# Mutating a nanobody against an ABM domain-containing protein

The target was an ABM domain-containing protein from Alteromonadaceae.

Target sequence: MCTTTIEMVSYRLKAGISIEDLRATHSAVNNFCLAQPGFLYRSISQDEHQTWFDVVYWKTMDDAKAAGEAFMQSNIGQILVNLIDNTTMQMRHMLADAEAYPQMLAIYANHGTSETPGL

Starting nanobody, numbered sequentially along the chain: EVQLQASGGGLVQAGGSLRLSCAASGRTSNIIAMAWFRQAPGKEREFVTAIDLFGVISSYTDSVKGRFTISRDNAKNTVYLEMNSLKPEDTAVYYCATSEKWKSGKYIREGDYDYWGQGTQVTVSS

Predicted starting complex, target first:
Amino acid sequence: MCTTTIEMVSYRLKAGISIEDLRATHSAVNNFCLAQPGFLYRSISQDEHQTWFDVVYWKTMDDAKAAGEAFMQSNIGQILVNLIDNTTMQMRHMLADAEAYPQMLAIYANHGTSETPGL
Amino acid sequence: EVQLQASGGGLVQAGGSLRLSCAASGRTSNIIAMAWFRQAPGKEREFVTAIDLFGVISSYTDSVKGRFTISRDNAKNTVYLEMNSLKPEDTAVYYCATSEKWKSGKYIREGDYDYWGQGTQVTVSS
Repeated sequence: MCTTTIEMVSYRLKAGISIEDLRATHSAVNNFCLAQPGFLYRSISQDEHQTWFDVVYWKTMDDAKAAGEAFMQSNIGQILVNLIDNTTMQMRHMLADAEAYPQMLAIYANHGTSETPGL
Repeated sequence: EVQLQASGGGLVQAGGSLRLSCAASGRTSNIIAMAWFRQAPGKEREFVTAIDLFGVISSYTDSVKGRFTISRDNAKNTVYLEMNSLKPEDTAVYYCATSEKWKSGKYIREGDYDYWGQGTQVTVSS
């Protein structure tokens, strides 16, 4: 039995790193995630305190952990981590306890598709 | 430069528990991996365990599996070693170390580490 895993990474950027520097990574990180087994959805956002939240949905905990190991081996992983103040980085993996989707989007016909769920 | 201060060692009876801490200071924003090594009297220093920025554990040396747990707190720049069911053979100086290296393998070798703490003595009496 597999339960959807939610990975949440939060961080602030290093002093002297611009928002544009981070934004330049979004497409490459999206492409990395899309290539990983079990990837479902990614959203990266910033709060009012200049903290970034990178939230990724995976089919299973094992998929999330394997993707994390692959990220540590990737060039885009090195690029992204060099922008982050590592003292502010937090990561957690959570198991989805309840999920809801609009009725028309409850079609799981996204099995194996690259489309993000829910839209 | 990074400075490491290890603490929490001491004398404990066999079967007891200790929690080691190692606080990093200085230029800590680039730390990727943190580890514990130990050196028993008359022996070479050996790897115990390591943890990376994302909480991925490289391994535990076989003699401590199930008894020792590594963790880290990025905000405090601190790595911990919780040691349970201590045995006399766990008697050693425990060293913490940090790496700023990005690498695709496990962080199990001394050469992977850039900065080292002074060590804290753990003595387990029978």

All structures and binding changes were predicted by computer, and none was measured in the lab.

## Leucine in place of Phe54

Leucine in place of Phe54, in the nanobody's CDR2 loop, was predicted to be harmless but no improvement. Phenylalanine had rested against target Met72, Val81, Met89 and Met91. Leucine kept the methionines and exchanged Val81 for Gly68. Nanobody Asp52, Leu53 and Val56 gained contacts, while Trp102 lost its hydrogen bond to the backbone of target Met72. These shifts may have cancelled out, and the starting sequence remained the working design.

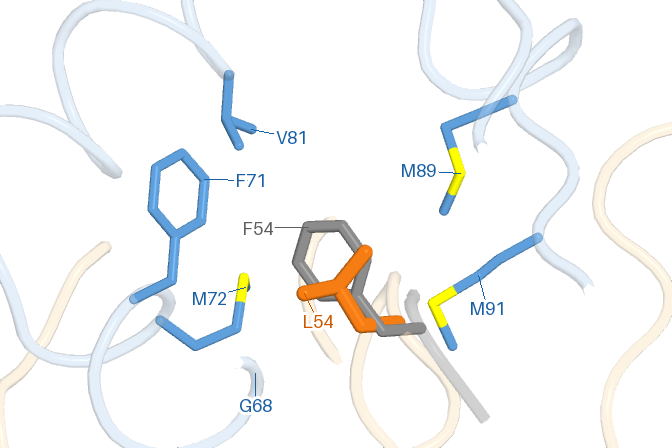
Leucine (orange) in place of Phe54 (gray), with target residues including Met72, Met89 and Met91 in blue. Dashes in these pictures mark polar contacts in a single prediction; the text follows the consensus of the predictions, so the two can differ.

## Tyrosine in place of Asn30 and Lys103, proline in place of Leu53

A mutant with tyrosines at 30 (CDR1) and 103 (CDR3) and proline at 53 (CDR2) scored below the working design. Asn30 had hydrogen-bonded to target Lys14, Leu53 had lain against target Asn86 and Met89, and Lys103 had only grazed target Met72. The mutant could not be placed reliably on the target, and no single mutation could be blamed.

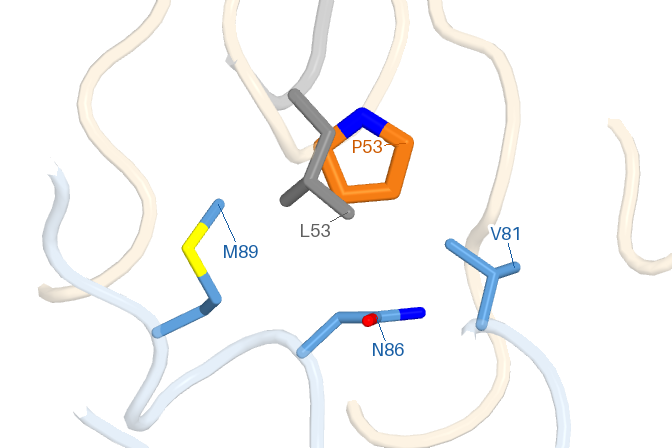
Proline in place of Leu53, with target Val81, Asn86 and Met89.

## Arginine in place of Ser29

Arginine in place of Ser29, in CDR1, left predicted binding about level and was not kept. Its side chain lay against target Lys14 instead of Asp85, while the backbone hydrogen bonds with target Asn86 survived. That reliance on the backbone may explain why a much larger residue was tolerated.

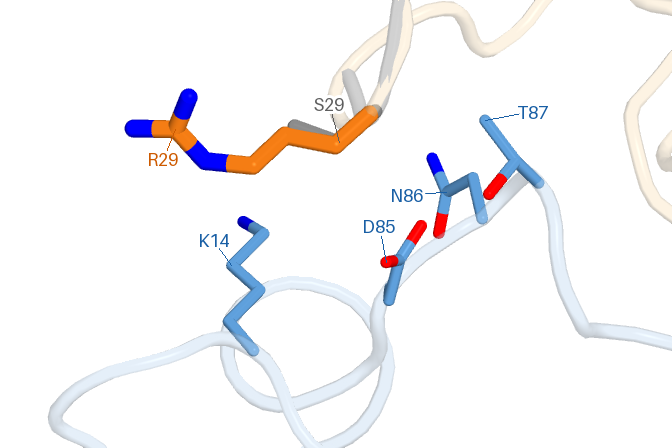
Arginine in place of Ser29, with target Lys14, Asp85, Asn86 and Thr87.

## Threonine in place of Leu53

Threonine in place of Leu53 was predicted to diminish binding sharply. No dependable structure emerged, but a shorter, polar side chain probably made a poor substitute for leucine against the target's hydrophobic Met89.

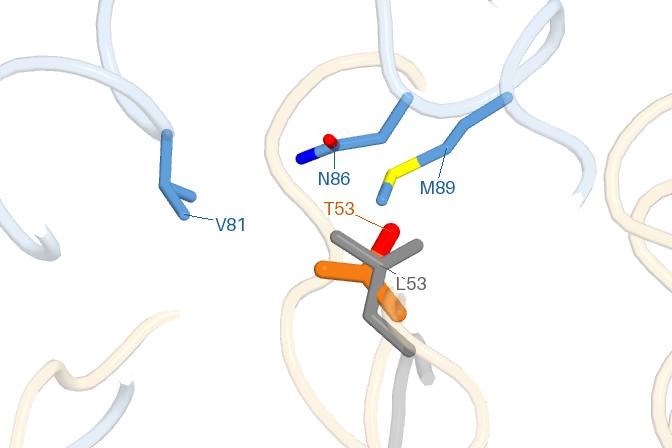
Threonine in place of Leu53, with target Val81, Asn86 and Met89.

## Phenylalanine in place of Asp52

With phenylalanine in place of Asp52, in CDR2, the nanobody came out far behind in the prediction. Aspartate had only brushed target Met72, and the mutant's placement was uncertain, so contacts did not explain the loss. The bulky ring may have disturbed the loop's shape.

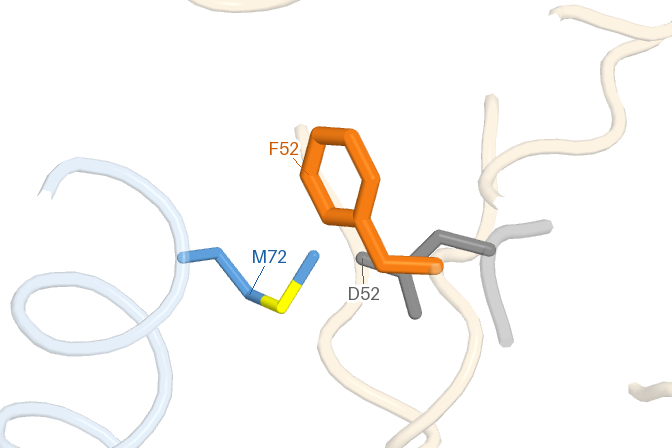
Phenylalanine in place of Asp52, with target Met72.

## Asparagine in place of Tyr107

Asparagine in place of Tyr107, in CDR3, was predicted to be harmful. Tyrosine had made only glancing contact with target Met72, and the mutant gave no trustworthy complex. Perhaps the ring had supported the loop itself.

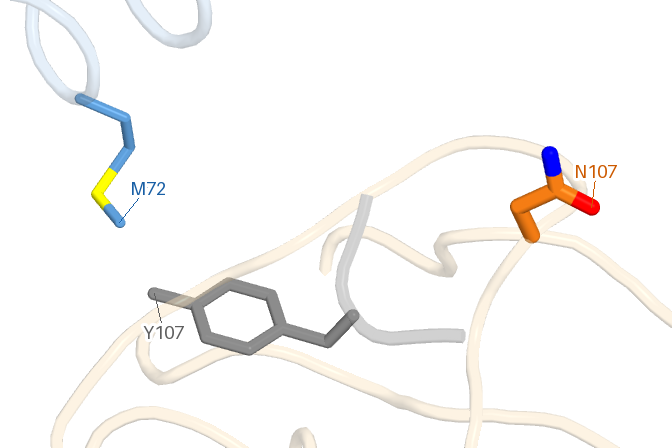
Asparagine in place of Tyr107, overlaid on the earlier design's pose, with target Met72.

## Arginine in place of Phe54

Arginine in place of Phe54 was predicted to boost binding and entered the working design. It gave up target Val81 but still lay against Met72, Met89 and Met91, adding a salt bridge to target Glu69 and a hydrogen bond to the backbone of Gly68. Arginine's long hydrocarbon stem probably stood in for the ring, while its charged tip made bonds that neither phenylalanine nor leucine could offer.

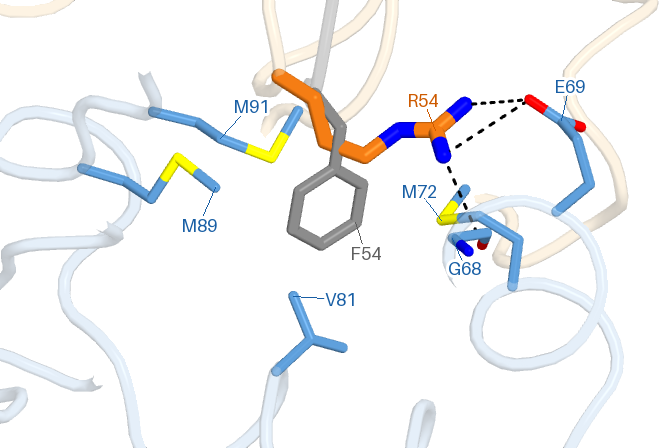
Arginine in place of Phe54, with target Gly68, Glu69, Met72, Val81, Met89 and Met91.

## Valine in place of Ile32

Valine in place of Ile32, in CDR1, scored level with the working design and was set aside. Both side chains are branched and hydrophobic, and both merely skimmed target Asn86.

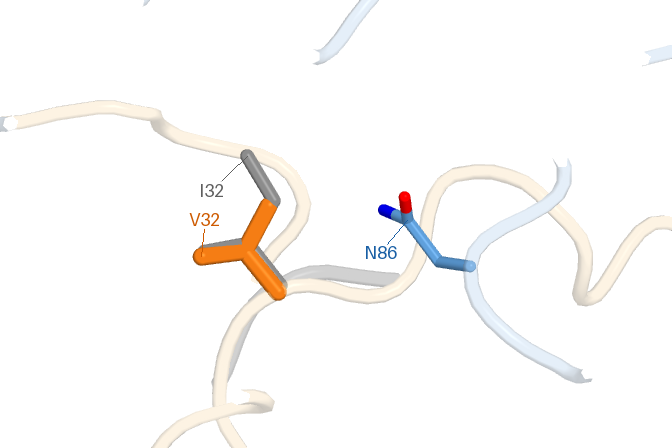
Valine in place of Ile32, with target Asn86.

## Glutamate in place of Ile31

The mutant with glutamate in place of Ile31, in CDR1, came out behind in the prediction. Its backbone hydrogen bond to target Asn86 persisted, so the contacts left the decline unexplained. A charge may have been costly where a hydrophobic side chain had sat.

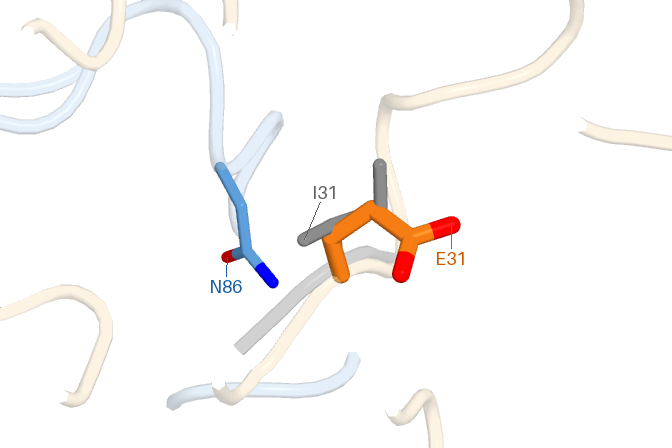
Glutamate in place of Ile31, with target Asn86.

## Glycine in place of Ser29 and Lys103, asparagine in place of Asp52

Glycines at 29 and 103, together with asparagine at 52, were predicted to be very harmful. Ser29 had engaged target Asp85 and Asn86, whereas the other two residues had hardly reached the target. No reliable arrangement was found. The glycines might have loosened their loops, but the mutations' effects could not be separated.

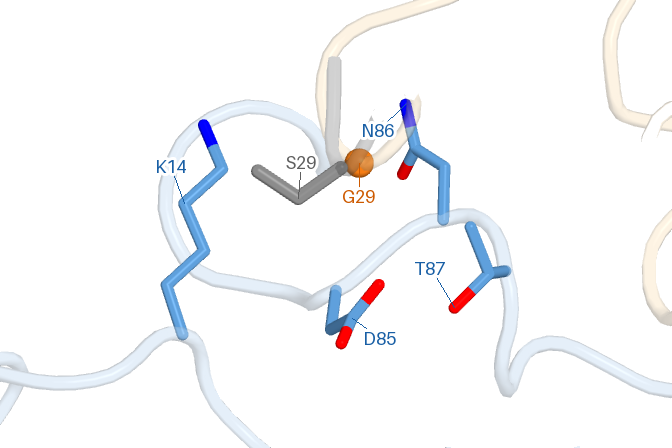
Glycine in place of Ser29, with target Lys14, Asp85, Asn86 and Thr87.

## Arginine in place of Asn30 and Ile32, valine in place of Ile31

Arginines at 30 and 32 with valine at 31 scored far below the working design. This stretch of CDR1 had hydrogen-bonded to target Lys14 and Asn86, and its new contacts were uncertain. Repulsion between the arginines and the target's positive Lys14 was one possible cause.

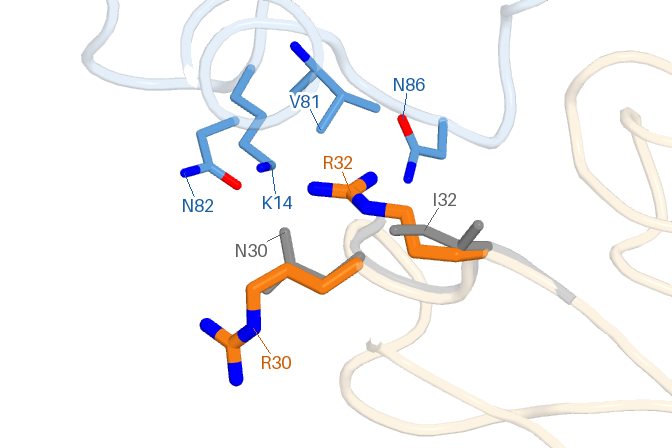
Arginines in place of Asn30 and Ile32, overlaid on the earlier design's pose, with target Lys14, Val81, Asn82 and Asn86.

## Histidine in place of Gly105

Histidine in place of Gly105, in CDR3, was predicted to be harmless, but brought no gain and was dropped. Neither residue touched the target consistently, which probably explains the indifference.

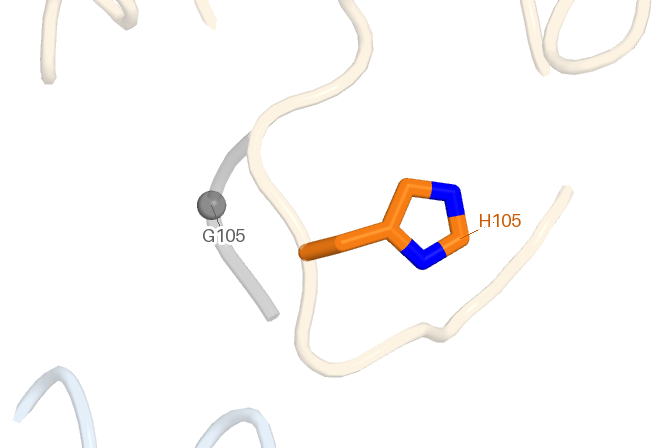
Histidine in place of Gly105, with the earlier nanobody overlaid on the new pose and no target residue near enough to draw.

## Serine in place of Leu53

Serine in place of Leu53 was predicted to diminish binding. It stayed against target Asn86 and gained a hydrogen bond there, but lost Met89. Nanobody Ile31 also lost its backbone bond to target Asn86, and Arg54 its salt bridge to target Glu69. As with threonine, the result suggested that hydrophobic contact mattered more here than a hydroxyl group.

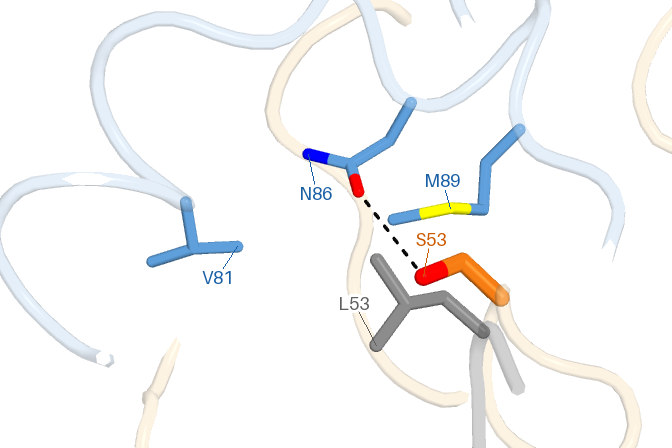
Serine in place of Leu53, with target Val81, Asn86 and Met89.

## Tyrosine in place of Ser29, arginine in place of Asn30, aspartate in place of Gly105

Combining tyrosine at 29, arginine at 30 and aspartate at 105 put the mutant far behind in the prediction. Its position was too uncertain to tell whether the contacts with target Lys14, Asp85 and Asn86 survived. Arginine again replaced the partner of target Lys14, making repulsion plausible, although that mutation was never tested alone.

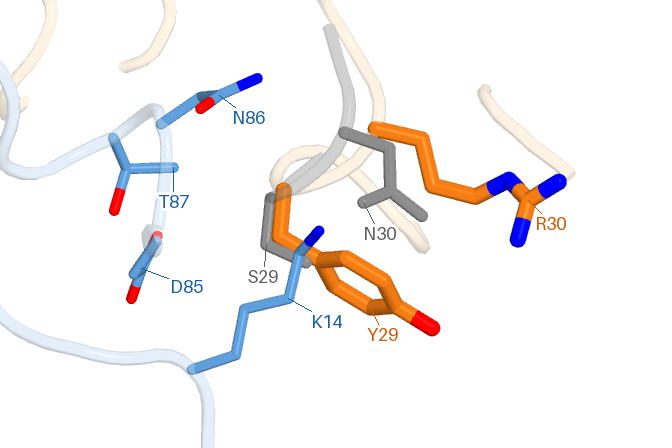
Tyrosine in place of Ser29 and arginine in place of Asn30, overlaid on the earlier design's pose, with target Lys14, Asp85, Asn86 and Thr87.

## Asparagine in place of Lys103

Asparagine in place of Lys103 was predicted to be helpful and joined Arg54 in the working design. Where lysine had scarcely met target Met72, asparagine settled against target Gln73 and hydrogen-bonded to its backbone. Nanobody Ser104 gave up its own contact with that glutamine, while Leu53 gained target Met72. The short, neutral amide may have fitted this helix better than a long, charged chain.

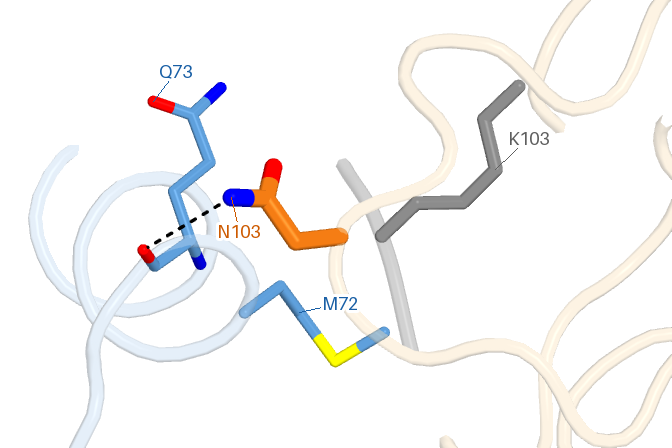
Asparagine in place of Lys103, with target Met72 and Gln73.

## Asparagine in place of Ser29, valine in place of Leu53, alanine in place of Gly105

The mutant with asparagine at 29, valine at 53 and alanine at 105 scored above the working design and replaced it. Asn29 kept the contact with target Asp85 and the backbone-to-backbone bond with Asn86, though another hydrogen bond to that residue disappeared. Val53 held target Asn86 and Met89 but released Met72. Valine resembles threonine in shape, suggesting that polarity rather than size had been threonine's problem.

Ala105, like glycine, made no lasting target contact. Nearby, nanobody Trp102 gained packing and a backbone-directed hydrogen bond with target Phe71, and Tyr107 settled against target Met72. A closer CDR3 fit may have helped, but no single mutation could take the credit.

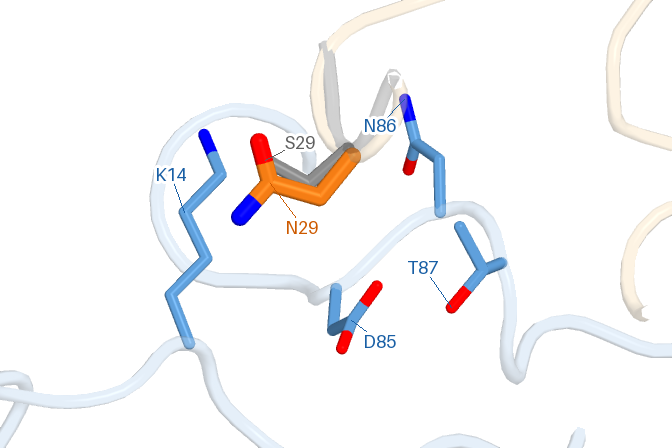
Asparagine in place of Ser29, with target Lys14, Asp85, Asn86 and Thr87.

## The final design and what the target favored

The best design carried Asn29, Val53, Arg54, Asn103 and Ala105. It came out far ahead of the start in the prediction, with moderate confidence in its modelled interface.

Final nanobody: EVQLQASGGGLVQAGGSLRLSCAASGRTNNIIAMAWFRQAPGKEREFVTAIDVRGVISSYTDSVKGRFTISRDNAKNTVYLEMNSLKPEDTAVYYCATSEKWNSAKYIREGDYDYWGQGTQVTVSS

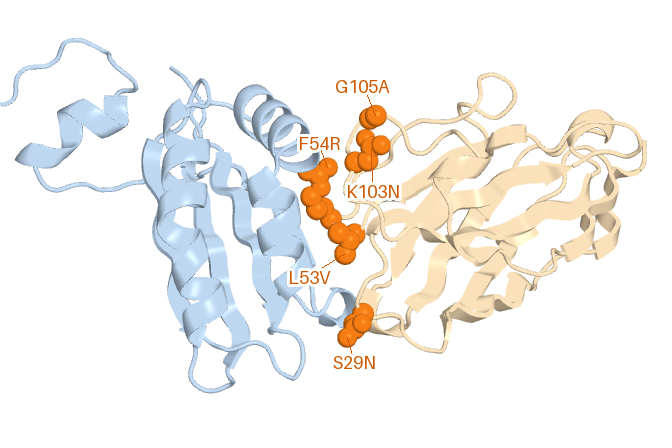
The final complex, with the target pale blue, the nanobody pale orange and the side chains that differ from the start as orange spheres.

The predictions favored hydrophobic contact with the target's methionines, bordered by polar bonds. In CDR2, that meant leucine or valine at 53 and arginine at 54, reaching target Glu69. In CDR3, Trp102, which was never mutated, lay against target Phe71, Met72, Gly77, Gln78 and Val81. Asparagine was preferred to lysine at 103, although its bond to target Gln73 was not evident in the final complex.

Along the target's Asp85 to Met89 stretch, the favored designs preserved backbone hydrogen bonds from nanobody positions 29 and 31, along with the contacts of framework Asn74 and Ala75. They also kept neutral Asn30 facing target Lys14. Nanobody positions 29 and 105 accepted some variety, and 32 accepted valine.

The predictions argued against small polar residues at 53, glutamate at 31 and, less certainly, arginine at 30. They also favored keeping Asp52 and Tyr107, where the replacements tried were costly even though neither residue began with much target contact.